Mutating a minibinder against thiamine-phosphate pyrophosphorylase

The binder covers a mostly helical surface of thiamine-phosphate pyrophosphorylase from Pseudomonadota, where a patch of proline, isoleucine, alanine and leucine is bordered by a glutamine and several arginines. All complexes here are computer models, so both structures and binding outcomes are predicted rather than measured.

Target sequence: MAVRHPISARALPTLWLMTDERMGEGLWAALAALPRGSGVVFRHFATPEAARIATFNRIAKLARRRGLVLVKPGGDRQPVRLGAAHSVREGMAARRAGADAVLVSPVYPTRTHPGARALGPIRAAQIARAVGLPAIALGGVTAHRFRLLKRLGFAGWAAIDGLTPRSAATD

Starting binder, 77 residues: DRETDANLIARASEFFRRNFDDPELAERFEAQAEVLFELARELSGGAESIADLDDETYELFKDALAELMEEFLEELE

The two are predicted to dock like this:
Amino acid sequence: MAVRHPISARALPTLWLMTDERMGEGLWAALAALPRGSGVVFRHFATPEAARIATFNRIAKLARRRGLVLVKPGGDRQPVRLGAAHSVREGMAARRAGADAVLVSPVYPTRTHPGARALGPIRAAQIARAVGLPAIALGGVTAHRFRLLKRLGFAGWAAIDGLTPRSAATD
Amino acid sequence: DRETDANLIARASEFFRRNFDDPELAERFEAQAEVLFELARELSGGAESIADLDDETYELFKDALAELMEEFLEELE
């Protein structure tokens, strides 16, 4: 019987890649560019089940080879249980449900969701503090912006475009 | 202006005291608003007051405070 490893400060990835179908073949280059120990959140919700399983298995093989932490939201026996937090209320619900960490979003305006209201760094940090779990900043976050968010207590950040923190090509 | 904004948290809290029969509501709002200022100070590198925040951080703080007010109002219905 597999035992879920408890999360520790050393085990939680700082950089996360959020994957989905829009990445196309760019997915593989993005995965290859991630530093060892990075996290990957497998989303691909619009993909038919058989193809979704095949894609997940292919990513899982790569993740094992490259030392990446692969998470499938809503799946059993995840190495890290990630919750979503767009508000204090939502983050606390995720905590009560047993989340190990929360994705706080959207912190900054993004091209992916134009028109969606961004929290801003101060409000996002207040949510993270109130929830009291390790927090990962998502939405318009770059390596530069994460340096500021880290000072506000964020443990990590996530990119949707799938490139390393310095690439602007896929944002 | 910035001088009047030195009391911004207190003025926002007064809105809740004037408009609702729940004195603990204003206290809870004030406590969370002070957390927002603590975070703004950290972001700015240690301003002593709201008036001392750099322009960018000040605007971020005002936006965060407005969002906090909206959140409290939505919970009250």
């Amino acid at each position: 019987m597999a035992v879920r490893h408890p999360i520790s400060a050393r085990a939680l990835p700082t950089l996360w890649l959020m994957t989905d179908e829009r990445m196309g073949e760019g997915l593989w280059a993005a995965l290859a560019a991630l530093p060892r120990g990075s996290g990957v959140v497998f989303r691909h919700f619009a993909t038919p089940e058989a193809a979704r399983i095949a894609t997940f298995n292919r990513i899982a093989k790569l993740a094992r080879r490259r030392g990446l932490v692969l998470v499938k939201p809503g799946g059993d026996r995840q190495p890290v249980r990630l919750g979503a937090a767009h508000s204090v209320r939502e983050g606390m619900a995720a905590r009560r449900a047993g989340a190990d960490a929360v994705l706080v979003s959207p912190v900054y305006p993004t091209r992916t969701h134009p028109g969606a209201r961004a929290l801003g760094p101060i409000r996002a940090a207040q949510i993270a503090r109130a929830v009291g779990l390790p927090a990962i900043a998502l939405g318009g976050v770059t390596a530069h912006r994460f340096r500021l968010l880290k000072r506000l207590g964020f443990a990590g950040w996530a990119a949707i475009d799938g490139l390393t923190p310095r690439s602007a090509a896929t944002d | 202006d910035r001088e009047t904004d030195a009391n911004l948290i207190a003025r926002a809290s007064e809105f809740f005291r004037r408009n609702f029969d729940d004195p603990e509501l204003a206290e809870r709002f004030e406590a969370q608003a002070e957390v927002l200022f603590e975070l703004a100070r950290e972001l700015s590198g240690g301003a002593e007051s709201i008036a001392d925040l750099d322009d960018e951080t000040y605007e971020l703080f005002k936006d965060a405070l407005a969002e906090l007010m909206e959140e409290f109002l939505e919970e009250l219905e």

From the binder's second helix, Leu36, Leu39 and Leu43 cover the area around target Ile122, Gln126 and Leu152. From its third helix, Leu60 and Ala64 meet target Pro121 and Ile122, while Glu67 and Glu71 pair with target Arg117 and Arg123. Every variant is made from, and compared with, the template, meaning the best binder so far.

Is phenylalanine in place of Glu75 expected to enhance or reduce affinity? It is expected to do neither, and the starting design remains the template. Glu75 only grazes target Arg89, and the phenylalanine finds no lasting partner, suggesting that this position contributes little.

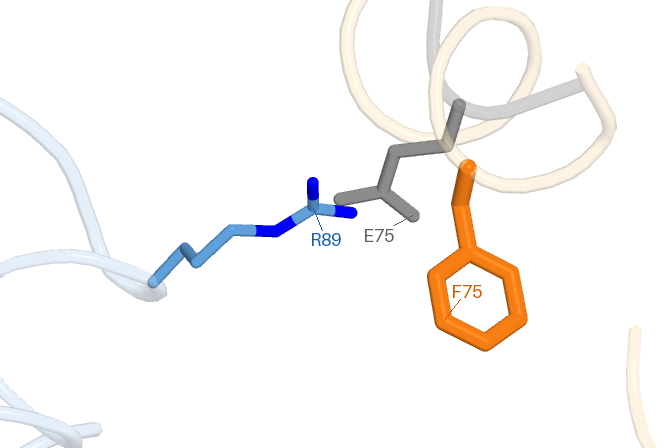
Phenylalanine in place of Glu75 near target Arg89, with the old side chain gray, the new one orange and the target blue. Here and below, any dashes link polar atoms that lie close in one sampled model; only those that persist from model to model count as bonds in the text.

Does predicted binding survive tryptophan in place of Leu36 and aspartate in place of Glu75 intact? No, it weakens greatly. Leu36 rests against target Ile122 and Gln126, while the variant has no reliable placement. Since position 75 is peripheral, crowding by the large indole ring is the likelier cause, though neither mutation is tested alone.

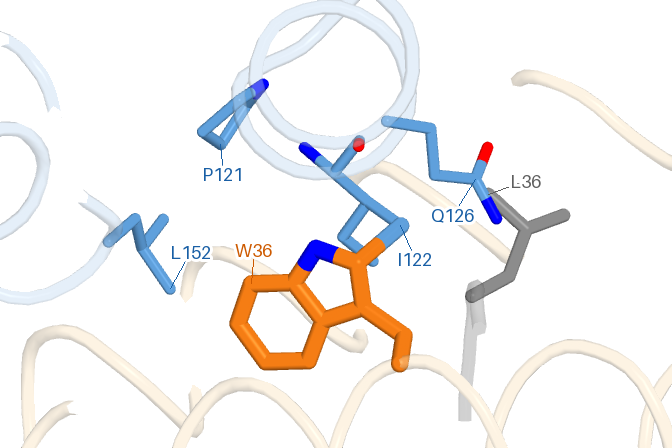
Tryptophan in place of Leu36, with target Pro121, Ile122, Gln126 and Leu152.

Does the variant with leucine in place of Thr57 and arginine in place of Glu71 show enhanced predicted affinity over the template? No, it is sharply diminished. Thr57 only brushes target Ile122, but Glu71 forms a salt bridge with target Arg123. Reversing that charge may turn attraction into repulsion, although the variant's model is too uncertain to show it.

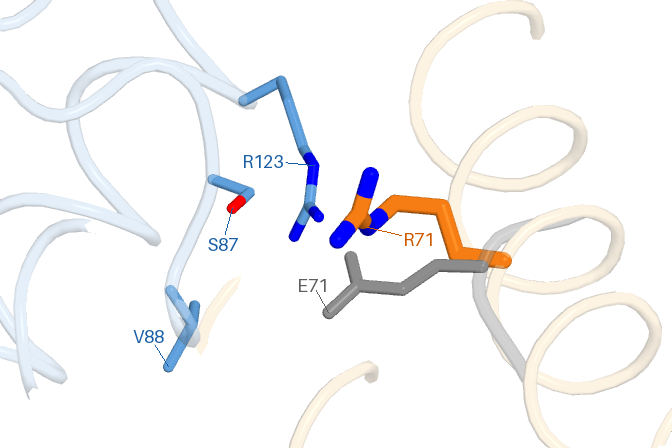
Arginine in place of Glu71, overlaid on the template's pose, with target Ser87, Val88 and Arg123.

Is glutamate in place of Leu43 expected to raise or lower affinity? It is expected to lower it greatly. Leu43 sits among target Ile122, Leu148 and Leu152, and no convincing complex emerges with glutamate. A carboxylate there would probably give up water without gaining a compensating partner.

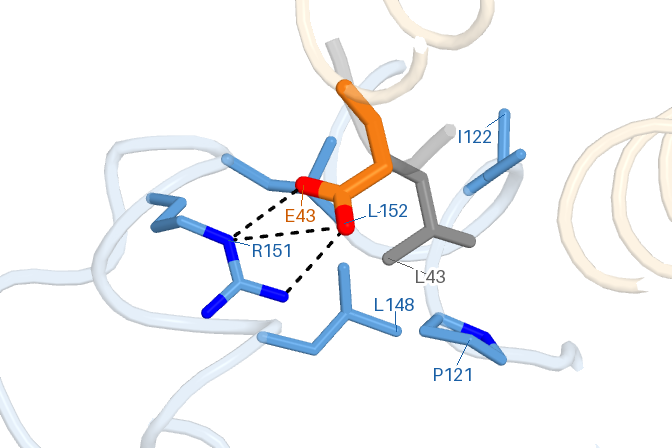
Glutamate in place of Leu43, with target Ile122, Leu148 and Leu152.

Does modeled binding withstand tryptophan in place of both Thr57 and Ala64? No, it falls steeply. Ala64 lies against target Ile122, which Thr57 just reaches, and the variant's position is unresolved. A space that suits a methyl group may not hold an indole, but either tryptophan could be responsible.

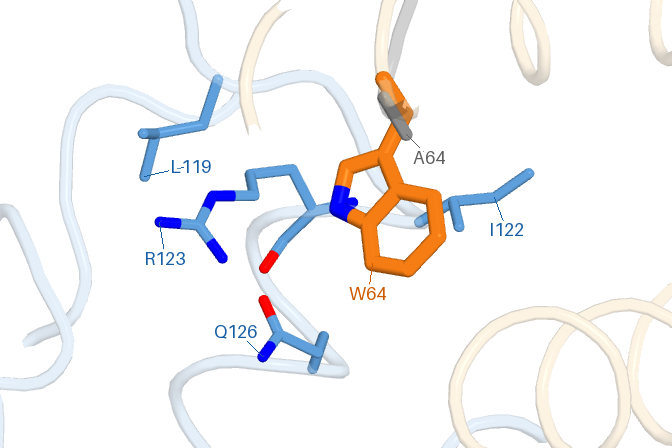
Tryptophan in place of Ala64, overlaid on the template's pose, with target Leu119, Ile122, Arg123 and Gln126.

Does valine in place of Leu60 give higher predicted affinity than the template? No, it gives lower. Leu60 contacts target Pro121, and valine contacts both Pro121 and Ile122, so the contacts do not explain the loss. Valine's weaker preference for helices may contribute.

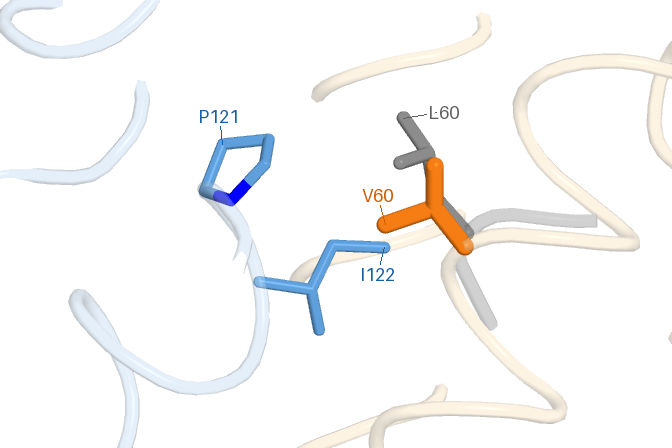
Valine in place of Leu60, with target Pro121 and Ile122.

Are histidine in place of Leu36 and methionine in place of Phe61 expected to enhance or reduce affinity? They are expected to reduce it. Histidine keeps leucine's contacts with target Ile122 and Gln126, and methionine skims Ile122 as phenylalanine does. The polar imidazole may suit this spot less well, or removing the phenyl ring may loosen the binder's own packing.

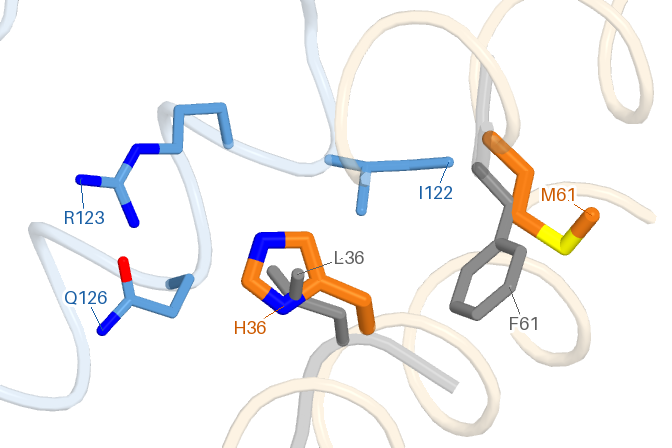
Histidine in place of Leu36 and methionine in place of Phe61, with target Ile122, Arg123 and Gln126.

Does predicted binding survive phenylalanine in place of Leu39 and aspartate in place of Leu60 intact? Yes, and it improves, making this variant the template. Phe39 retains leucine's contacts with target Ala125, Gln126 and Leu152 and adds Ile122 and Arg129, while binder Val35 loses touch with that arginine. Asp60 stays against target Pro121. The broader ring plausibly covers the patch better, but the gain belongs to the pair.

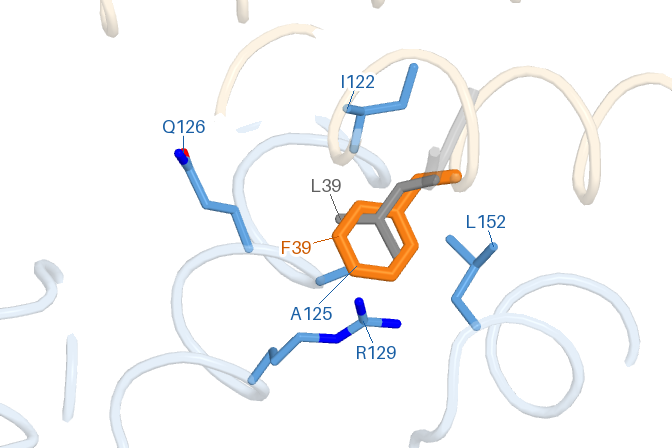
Phenylalanine in place of Leu39, with target Ile122, Ala125, Gln126, Arg129 and Leu152.

Does the variant with isoleucine in place of Leu36 and proline in place of Glu71 show enhanced computed affinity? No, it is greatly diminished. Isoleucine still meets target Ile122 and Gln126, and binder Val35 regains target Arg129, but proline loses the salt bridge to target Arg123 and makes no stable contact. That loss, with proline's tendency to break helices, is the more likely explanation.

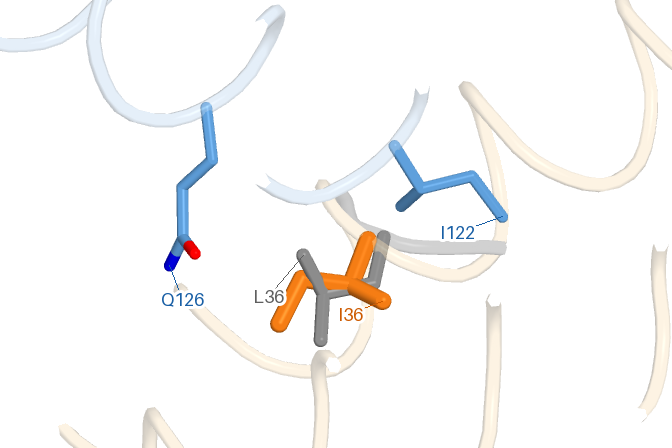
Isoleucine in place of Leu36, with target Ile122 and Gln126.

Are phenylalanine in place of Leu36 and glutamine in place of Ala64 expected to strengthen or weaken binding? They are expected to weaken it severely. Both original residues lean on target Ile122, so enlarging them together may hold the helices off the surface. The variant yields no dependable model to confirm this.

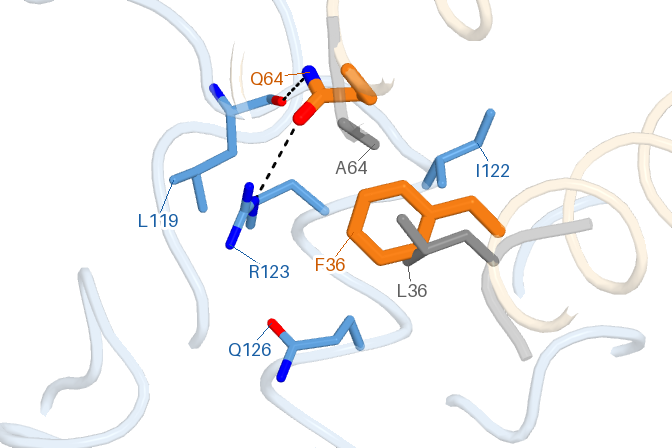
Glutamine in place of Ala64 and phenylalanine in place of Leu36, with target Leu119, Ile122, Arg123 and Gln126.

Does predicted binding hold up with tryptophan in place of Phe39 and asparagine in place of Glu71? No, it drops sharply, and the binder's placement becomes uncertain. Tryptophan may overfill the site between target Ala125, Arg129 and Leu152, while neutral asparagine cannot preserve the salt bridge to target Arg123.

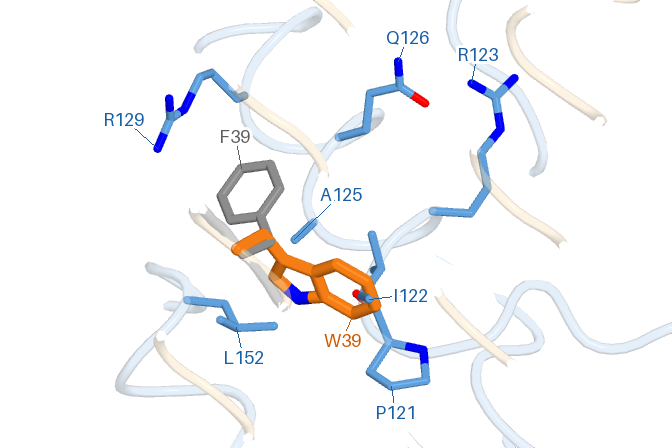
Tryptophan in place of Phe39, overlaid on the template's pose, with target Ile122, Ala125, Gln126, Arg129 and Leu152.

Does glutamate in place of Asp60 improve on the template's predicted affinity? No, it is comparable, and aspartate stays. The longer side chain adds target Gly120 and Ile122 to its contact with Pro121. Binder Val35 gains target Gln126, but binder Phe39 loses Ile122, so the changes may cancel.

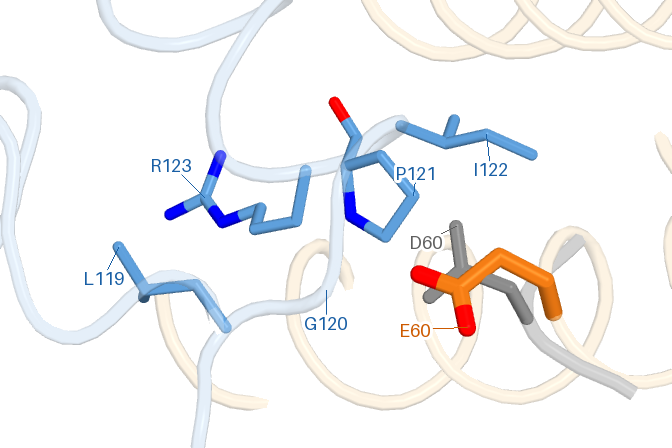
Glutamate in place of Asp60, with target Gly120, Pro121 and Ile122.

Are lysine in place of Phe39 and glutamine in place of Asp60 expected to enhance or reduce affinity? They are expected to reduce it greatly, with no trustworthy bound arrangement. Lysine would replace the ring on target Ala125 and Leu152 with a positive charge near Arg129, probably a poor exchange. The effect of glutamine beside target Pro121 cannot be separated out.

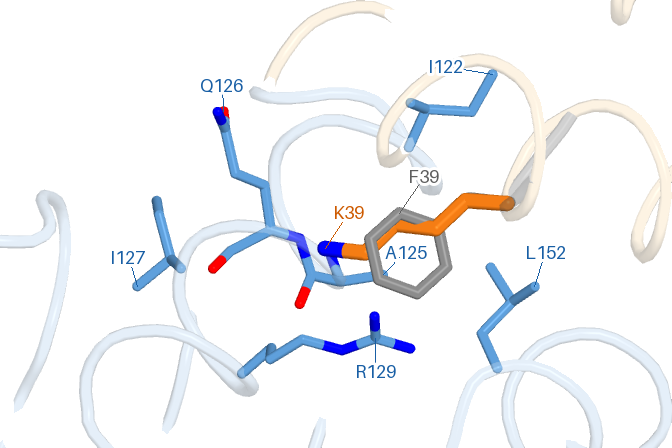
Lysine in place of Phe39, overlaid on the template's pose, with target Ala125, Gln126, Arg129 and Leu152.

Does modeled binding survive aspartate in place of both Leu36 and Glu67 intact? No, it is far weaker, and the new contacts cannot be assigned. Asp36 would set a charge against nonpolar target Ile122, which may be costly, and the shorter Asp67 might not keep glutamate's salt bridge to target Arg117.

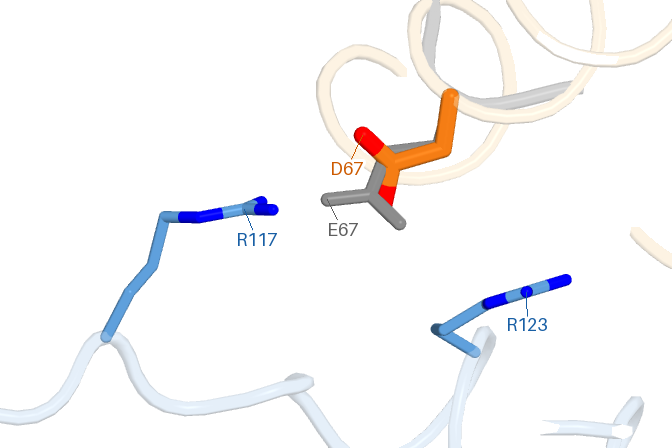
Aspartate in place of Glu67, overlaid on the template's pose, with target Arg117 and Arg123.

Does the variant with phenylalanine in place of both Leu36 and Leu43 show enhanced predicted affinity? No, it is much diminished. The binder shifts, taking these positions away from target Ile122: Phe36 now meets target Ala29, Ala32 and Ala33, and Phe43 meets target Leu15, Ala33, Leu34 and Pro35. Binder Phe39 loses target Gln126, and binder Glu42 loses target Arg151 and Leu152. The original site seemingly cannot accommodate both extra rings.

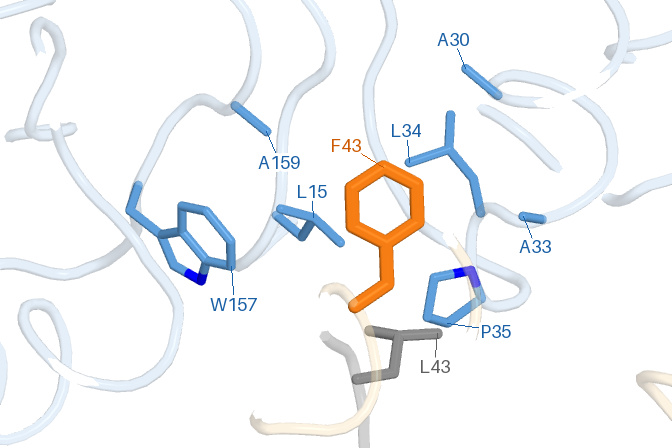
Phenylalanine in place of Leu43, with the template overlaid on the new pose beside target Leu15, Ala33, Leu34 and Pro35.

Are phenylalanine in place of Leu43 and alanine in place of Glu71 expected to raise or lower affinity? They are expected to lower it steeply, leaving no well-defined complex. Leu43 fits against target Pro121, Ile122 and Leu152 and makes a backbone hydrogen bond with Arg151. A ring may disturb that fit, and alanine also gives up the salt bridge to target Arg123.

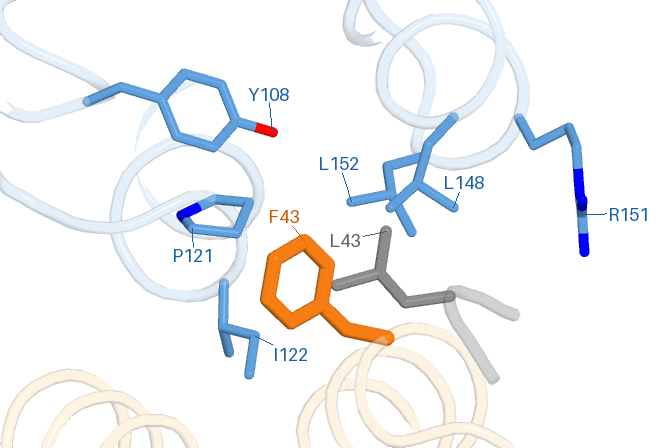
Phenylalanine in place of Leu43, with target Pro121, Ile122, Leu148, Arg151 and Leu152.

Does predicted binding withstand isoleucine in place of Leu43 and asparagine in place of Asp63? Yes, and it improves, so both mutations join the template. Ile43 keeps target Pro121, Ile122 and Leu152 and adds Leu148, though the backbone hydrogen bond with Arg151 goes. Neither residue at binder position 63 holds a steady contact here. A better nonpolar fit is plausible, but removing the aspartate's charge could also matter.

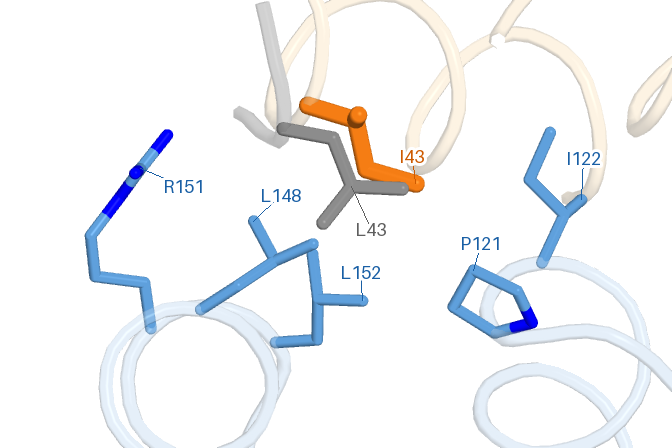
Isoleucine in place of Leu43, with target Pro121, Ile122, Leu148, Arg151 and Leu152.

Does the variant with glycine in place of Glu67 show enhanced predicted affinity over the template? Yes, it is enhanced, and the mutation is kept. Glu67 by now forms its salt bridge with target Arg123, which glycine scarcely reaches, while binder Glu71 gains a contact with target Ser87. The contacts do not fully explain the gain, though removing a side chain may let its neighbors settle better.

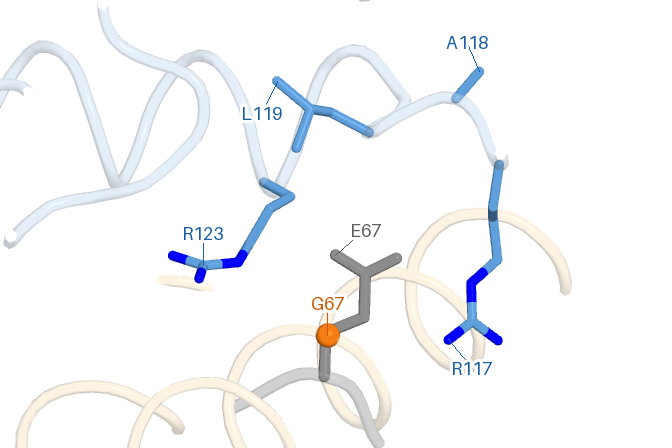
Glycine in place of Glu67, with target Arg117, Ala118, Leu119 and Arg123.

The best design overall carries Phe39, Ile43, Asp60, Asn63 and Gly67. It is predicted to bind far better than the starting design, and its interface is modeled with confidence.

Final sequence: DRETDANLIARASEFFRRNFDDPELAERFEAQAEVLFEFAREISGGAESIADLDDETYEDFKNALAGLMEEFLEELE

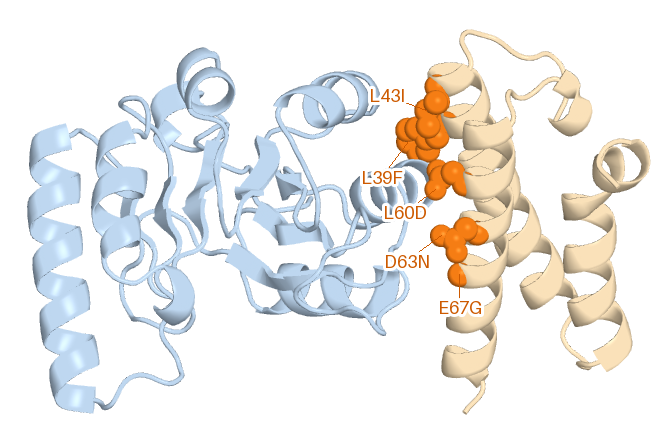
The final complex, with the target pale blue, the binder pale orange and the side chains that differ from the start as orange spheres.

For this target, the predictions favor a closely fitted nonpolar center on the binder: leucine at 36 against target Ile122 and Gln126, phenylalanine at 39 across target Ala125, Gln126, Arg129 and Leu152, isoleucine at 43 among target Pro121, Ile122, Leu148 and Leu152, and a small alanine at 64 beside target Ile122.

They favor a polar rim around it. Binder Glu71 pairs with target Arg123 and hydrogen bonds to the backbone of Val88 and Arg89. Binder Asp60, where glutamate does about as well, bonds to the backbone of target Ile122, and binder Asn63 to that of target Ala118 and Leu119. Binder Gln32, Glu38, Glu42 and Glu70 partner target Gln126, Arg129, Arg151 and Arg117 respectively, though no variant tests them. Not every salt bridge helps, since glycine outperforms glutamate at binder position 67.

The predictions disfavor glutamate at binder position 43 and valine at 60. On the evidence of paired mutations only, they also argue against aromatic or polar residues at 36, tryptophan or lysine at 39, phenylalanine at 43, larger side chains at 64, and giving up Glu71.